# Side-chain changes at the interface of a nanobody with a Pseudomonas hydrolase

The target is an alpha/beta fold hydrolase from Pseudomonas, possibly a single domain of it.

Target sequence: MDSALTALKRRFNVEAFELVGHSGGGEVALVLAGMRDDVDQVQTIAGNVDPVFWTKLHKLSPLKAPITPLAYKARLAQIPQRHIVGSNDPVVPPSVAQAYSAQLDGSCVEIVVVDATHNDGYGTLWNRFSTTPLLCKSR

Starting nanobody, numbered sequentially along the chain: QVQLQESGGGLVQAGGSLRLSCAASGSTSNIYSMGWYRQAPGKQREFVAISRRYSNNYAGSVKGRFTISRDNAKNTVYLQMNSLEPEDTAVYYCNVVPGIDEYWGQGTQVTVSA

Backbone model:
Amino acid sequence: MDSALTALKRRFNVEAFELVGHSGGGEVALVLAGMRDDVDQVQTIAGNVDPVFWTKLHKLSPLKAPITPLAYKARLAQIPQRHIVGSNDPVVPPSVAQAYSAQLDGSCVEIVVVDATHNDGYGTLWNRFSTTPLLCKSR
Amino acid sequence: QVQLQESGGGLVQAGGSLRLSCAASGSTSNIYSMGWYRQAPGKQREFVAISRRYSNNYAGSVKGRFTISRDNAKNTVYLQMNSLEPEDTAVYYCNVVPGIDEYWGQGTQVTVSA
Repeated sequence: MDSALTALKRRFNVEAFELVGHSGGGEVALVLAGMRDDVDQVQTIAGNVDPVFWTKLHKLSPLKAPITPLAYKARLAQIPQRHIVGSNDPVVPPSVAQAYSAQLDGSCVEIVVVDATHNDGYGTLWNRFSTTPLLCKSR
Repeated sequence: QVQLQESGGGLVQAGGSLRLSCAASGSTSNIYSMGWYRQAPGKQREFVAISRRYSNNYAGSVKGRFTISRDNAKNTVYLQMNSLEPEDTAVYYCNVVPGIDEYWGQGTQVTVSA
């Protein structure tokens, strides 16, 4: 994925990316944002943004030495990000995004809980979120 | 590994301006980001602004009044603070991420009097 983004950047003469990831794609989007210096914001939809917490939540065997978003927490704390999560999502419940946000400076992290399941309830909402600006907040 | 030298703080009246500087030395080739946080008495430290390679990002409360800039040749980040308000009173901390880990300055006091 990293090399594909570099190729797209060269082909279309763009300077930066805004990434959107669903479920496991949310993990990938955050890892790429942490690895790269040209990702300006990230949004996730039912994103598995804390895979370590997620595997514990579902009582699964953890991967040894995983590449996770929180390996890049200093970098990710600086990137505006919105994590849209479903109140009725049994696969990736809101607690996954909450656990993630609690482990870094959350000034740039917005968690939005909506009436959705893992795969359903997001379609009509995306037009609003895709056009709503992300800002880091002072509190 | 990385040493930070902050300067430019002080006392200013409301409506005034200050410019903060933070110079990084040591293991500083291709620094990922340089920026500023602040902490007012009795409050948690909060984000102010960050300069990344391809973008700058600001807290909503300072956007339009503060401008972050970076001199990569000197590994120095600047924060131009205009239209200062008493609510901007805080210790301002330089934050530098040269690789994956972050480094913090000692802090410089900014005091904005009414």

All structures and effects on binding described here are computed rather than measured.

## The CDR2 and CDR3 loops

The first variant, I50V/R53K, is predicted to stabilize the complex with the target. Both changes lie in the binder's CDR2 and are conservative. Valine keeps the contact that isoleucine makes with target Q78, while lysine keeps arginine's salt bridge to target D37 but lies less closely against it. Elsewhere, binder I100 gains contact with target Y72, and binder Y32 loses a hydrogen bond to the backbone of target R36. The smaller side chains may let the loops settle differently, although neither change can be credited alone. Both are carried forward into the baseline, the best design so far, against which each new variant is judged.

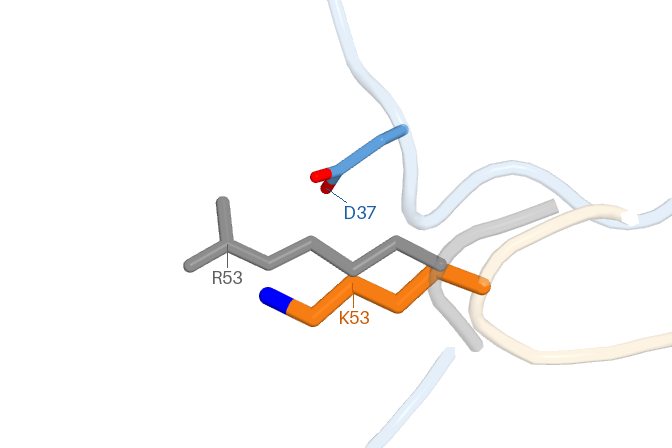
The R53K change beside target D37, with the old side chain in gray, the new one in orange and the target in blue. Only one of the repeated predictions is pictured each time, with dashes for its possible hydrogen bonds; the text goes by what most predictions agree on, which may be fewer bonds.

In the I100L variant, the binder's predicted hold on the target is essentially unchanged. Leucine at this CDR3 position still rests against target Y72 and also reaches R75, while binder F47 in the framework picks up target S107. The site seems to accept either branched hydrocarbon, and the added contacts bring no evident benefit. The baseline keeps I100.

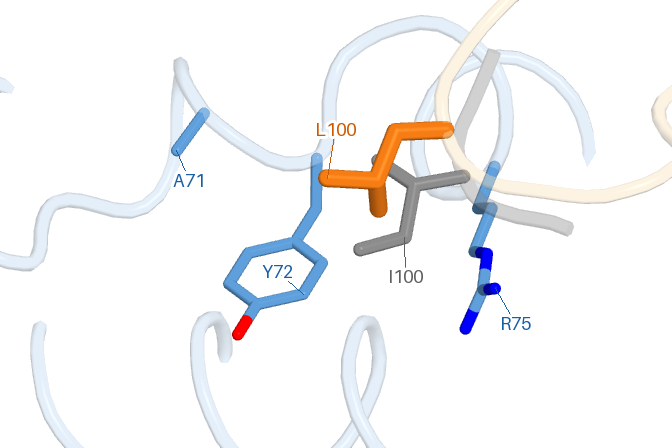
The I100L change with target A71, Y72 and R75.

## Position 32 in CDR1

With Y32S/E102R, binding is expected to fall sharply relative to the baseline, and no reliable bound arrangement emerges. In the baseline, binder Y32 lies against target D37 and R75, and E102 in CDR3 touches target A74. Serine removes the aromatic ring, while arginine reverses a charge near the helix that carries target R75. Either could be damaging, but their effects cannot be separated, and neither is kept.

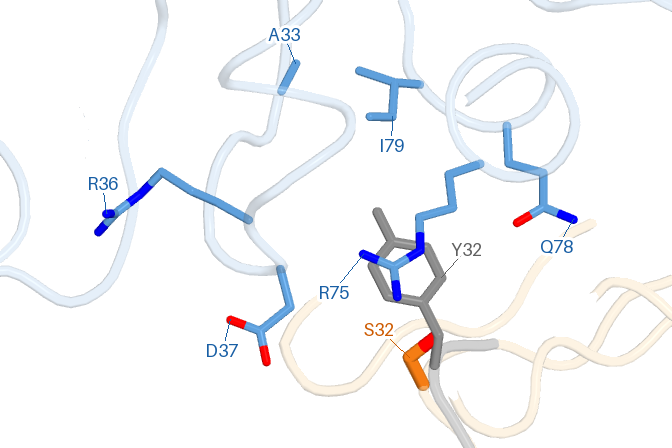
The Y32S change, laid onto the baseline's pose, with target R36, D37, R75, Q78 and I79.

The Y32A variant, built from the same baseline, is predicted to be the weaker binder. Alanine only grazes target D37 and R75, and the backbone hydrogen bond from binder G99 to R75 disappears. New contacts of binder F47, Y54 and V97, with target S107, A16 and R75 respectively, do not compensate. A likely reason is that a methyl group gives up the ring's surface without offering a polar interaction in return. Tyrosine stays.

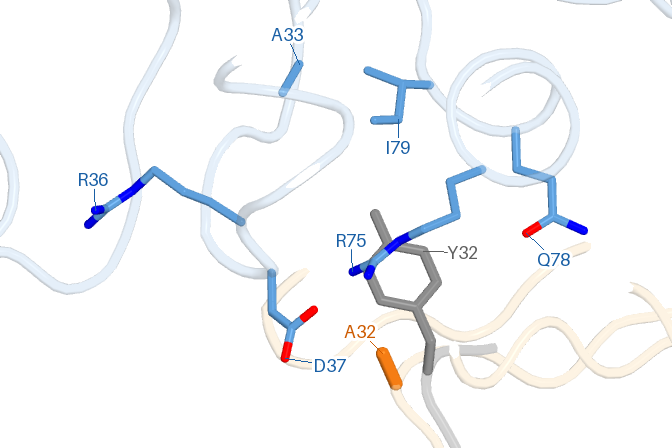
The Y32A change with target R36, D37, R75, Q78 and I79.

The Y32W change leaves the modelled stability of the complex about the same. Tryptophan preserves the contacts with target D37 and R75, extends to I79 and forms a hydrogen bond with the backbone of R36. Meanwhile, binder N57 trades its hydrogen bond to the backbone of target Q78 for one to that of C136. There is evidently room in the model for a larger ring, but no net advantage, so it is not adopted.

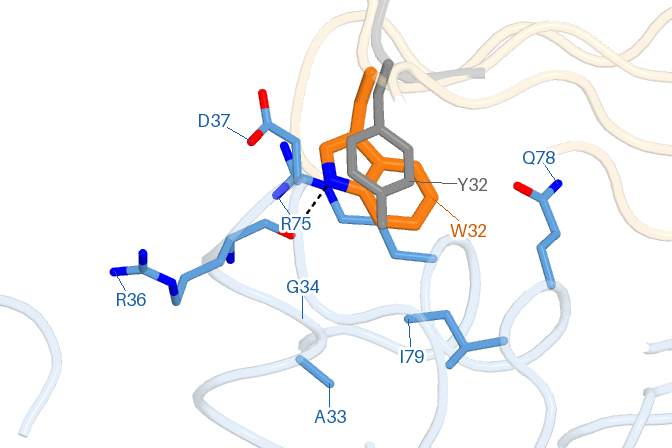
The Y32W change with target R36, D37, R75, Q78 and I79.

In the Y32R variant, the predicted hold on the target is far weaker, and the binder cannot be placed with confidence. Arginine might in principle pair with target D37, but the tyrosine it replaces also touches target R75, and R36 is close by. Repulsion between like charges is a plausible explanation, though there are no dependable contacts to confirm it. The baseline stands.

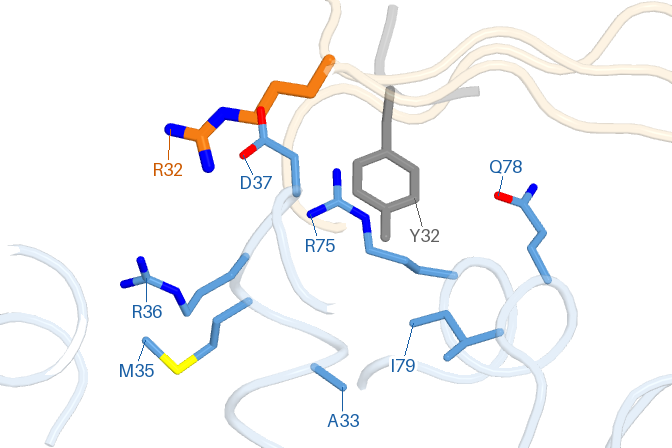
The Y32R change with target R36, D37, R75, Q78 and I79.

## Along CDR2 and the adjoining loops

Once R52N is introduced, binding is expected to drop steeply, with no trustworthy model of the complex. Binder R52 in CDR2 donates a hydrogen bond to the backbone of target V39 and lies against I79. Asparagine can also donate hydrogen bonds, but it is probably too short to serve both partners, and it lacks a positive charge to complement the nearby acidic loop. Arginine is retained.

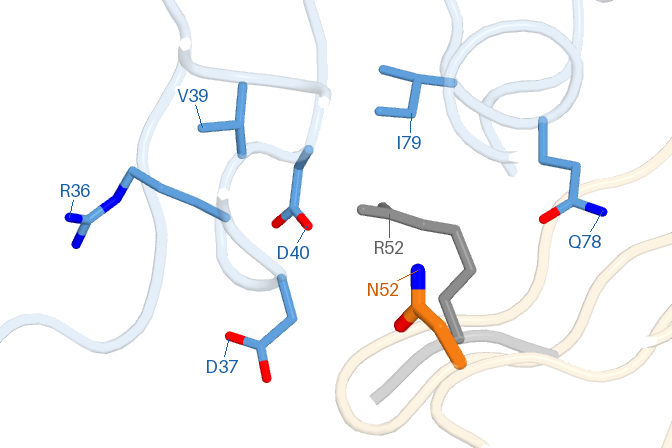
The R52N change, laid onto the baseline's pose, with target D37, V39, D40 and I79.

The Y54H/G99V variant is predicted to be a much weaker binder than the baseline and has no well-defined docking position. Binder Y54 in CDR2 forms a hydrogen bond with target K9 and spreads over E15, D37 and D38, while G99 in CDR3 bonds to target R75 through its backbone. Histidine offers a smaller ring with less reach, and valine restricts a backbone that may need glycine's freedom. The loss cannot be assigned to either one, and both are dropped.

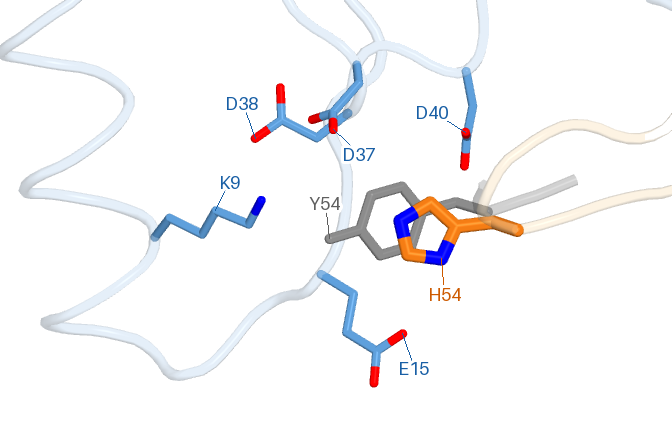
The Y54H change with target K9, E15, D37, D38 and D40.

Together, Y54F/N56Y are predicted to destabilize the complex severely, again leaving its geometry uncertain. Phenylalanine lacks the hydroxyl with which binder Y54 bonds to target K9. Binder N56 has no persistent contact with the target, but a bulky tyrosine there could crowd the interface or reshape CDR2. This pair alone cannot show which change matters, and neither is carried forward.

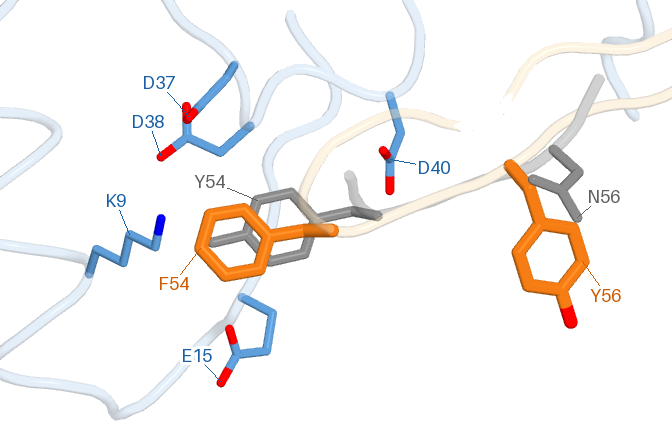
The Y54F/N56Y changes with target K9, E15, D37, D38 and D40.

In the Y58L variant, the computed hold on the target is much as before. Binder Y58, toward the end of CDR2, shares a backbone-to-backbone hydrogen bond with target C136. With leucine this fades to a marginal contact, while binder F47 gains target S107. The tyrosine ring therefore seems dispensable in this design, but replacing it earns nothing and Y58 remains.

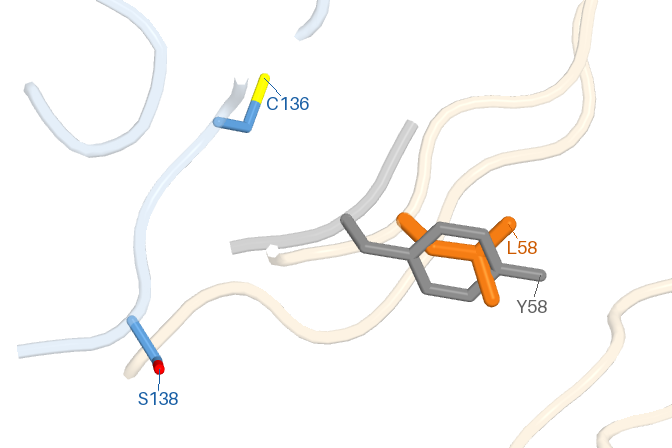
The Y58L change with target C136 and S138.

With Y32A/A59T, binding is expected to decrease relative to the baseline. Binder A59 in CDR2 merely brushes target C136, whereas threonine forms a hydrogen bond with the backbone of K137. The rest repeats Y32A alone: A32 makes little contact with target D37 and R75, binder G99 loses its bond to R75, and F47, Y54 and V97 gain the same contacts. The loss thus appears to come from position 32, and the new hydrogen bond does not repair it. The pair is set aside.

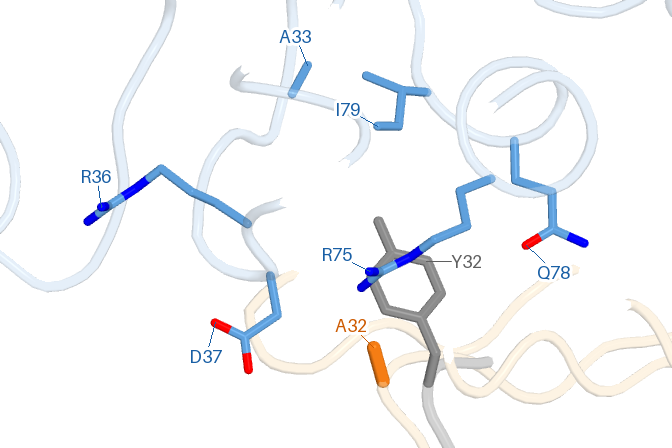
The Y32A change of this variant with target R36, D37, R75, Q78 and I79.

The R52G variant is predicted to bind far more weakly than the baseline, and no convincing complex is obtained. Glycine removes the side chain that links the binder to target V39 and I79, and may also loosen CDR2. Since asparagine fares similarly, the position probably depends on arginine's length, its charge or both. R52 is kept.

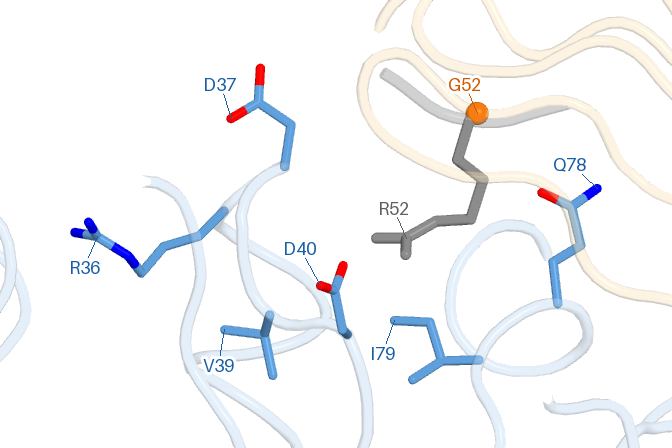
The R52G change, laid onto the baseline's pose, with target D37, V39, D40 and I79.

The Y54F/V97L pair leaves the predicted stability of the complex roughly unchanged. Binder F54 loses the hydrogen bond to target K9 but still covers E15, D37 and D38. In CDR3, leucine turns valine's faint contacts with target A74, R75 and Q78 into firm ones, and binder F47 gains target S107. The hydroxyl at position 54 is therefore not indispensable here, which casts suspicion on N56Y in the earlier pair, although V97L could be masking a cost. The baseline is not replaced.

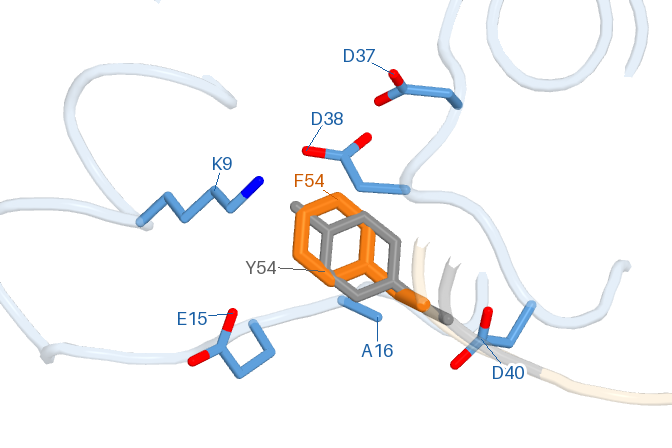
The Y54F change with target K9, E15, A16, D37, D38 and D40.

## CDR1 and CDR2 between the acidic loop and the helix

In the S33F variant, the binder's predicted hold on the target is stronger. Serine at this CDR1 position forms a hydrogen bond with target Q78, whereas phenylalanine sits against R75 and I79. Its neighbours adjust: binder F47 meets target Q78, R52 adds a hydrogen bond to the backbone of target D40, and Y54 exchanges target D37 for A16. Binder Y32 loses target R75, and N57 loses its bond to the backbone of target Q78. Covering isoleucine and the hydrocarbon stem of arginine with a ring probably outweighs the lost hydrogen bonds. F33 joins the baseline.

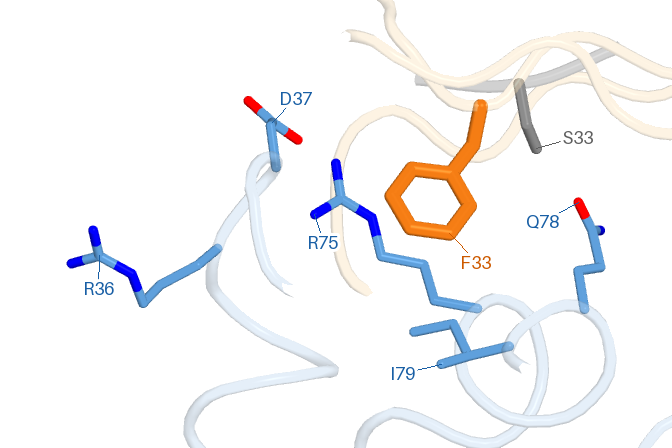
The S33F change with target R36, D37, R75, Q78 and I79.

Once S55N is added to this new baseline, binding is expected to decrease greatly. Binder S55 in CDR2 forms a hydrogen bond with target D40, which asparagine scarcely touches. Binder R52 gains contact with D40 but loses target I79, and both N57 and Y58 part from target C136. The larger amide apparently does not fit where the small hydroxyl does, and the disturbance spreads along the loop. Serine stays.

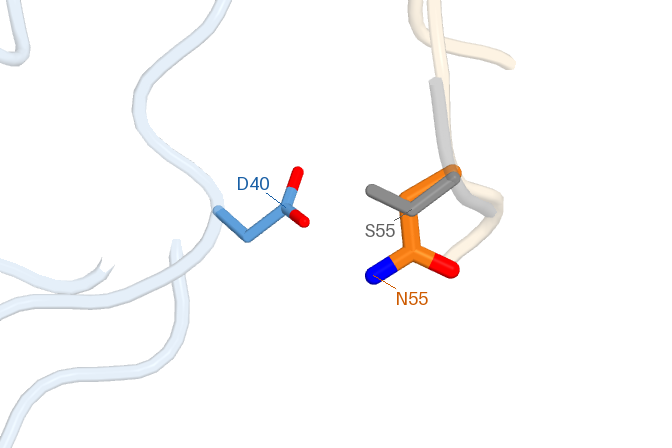
The S55N change beside target D40.

The Y32T variant is predicted to be a stronger binder than the baseline. With F33 present, binder Y32 lies against target D37 but no longer R75. Threonine keeps that contact and adds a hydrogen bond to D37. Binder Y54 also regains target D37, although P98 loses a backbone hydrogen bond to target R75. Because F33 now covers R75, position 32 may be free to use a small polar side chain. This would reconcile the result with the earlier alanine and serine variants, both built without F33, though threonine is not tested in that setting. The change is kept.

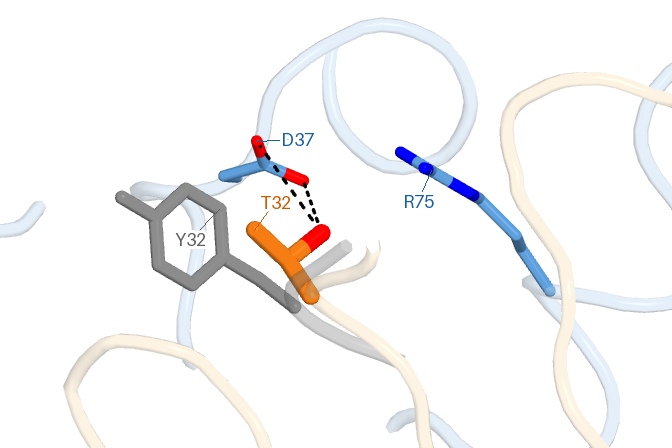
The Y32T change with target D37 and R75.

## What the target asks of a binder

The best design overall combines Y32T/S33F/I50V/R53K. It is predicted to bind far better than the starting nanobody, with a confidently modelled interface.

Final sequence: QVQLQESGGGLVQAGGSLRLSCAASGSTSNITFMGWYRQAPGKQREFVAVSRKYSNNYAGSVKGRFTISRDNAKNTVYLQMNSLEPEDTAVYYCNVVPGIDEYWGQGTQVTVSA

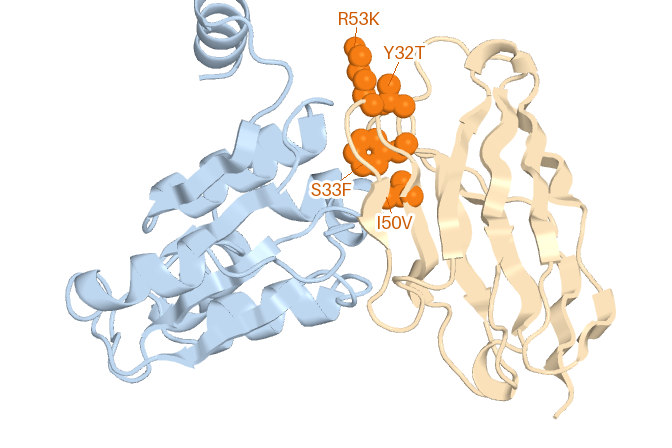
The final complex, with the target in pale blue, the binder in pale orange and the side chains that differ from the start as orange spheres.

Along the target's acidic loop, from D37 to D40, the predictions favor closely matched polar partners. These are a long, positive arginine at binder position 52 reaching the backbone of V39 and D40, a small serine at 55 bonding to D40, and threonine at 32 bonding to D37 when F33 is present. Lysine at 53 and an aromatic ring at 54 complete this side.

Around the target helix bearing R75 and Q78, and at the adjoining I79, the predictions favor nonpolar cover, most clearly phenylalanine at binder position 33. Valine at 50 meets target Q78, and isoleucine or leucine at 100 meets Y72. Binder F47, N57 and Y58 extend the interface to target C136.

The predictions argue against shortening binder R52, replacing S55 with asparagine, and placing arginine or alanine at 32, at least without F33. Y32S/E102R, Y54H/G99V and Y54F/N56Y are disfavored as pairs. Extra contacts alone, as with Y32W or I100L, need not improve predicted binding, and a position is worth revisiting once its neighbour has changed.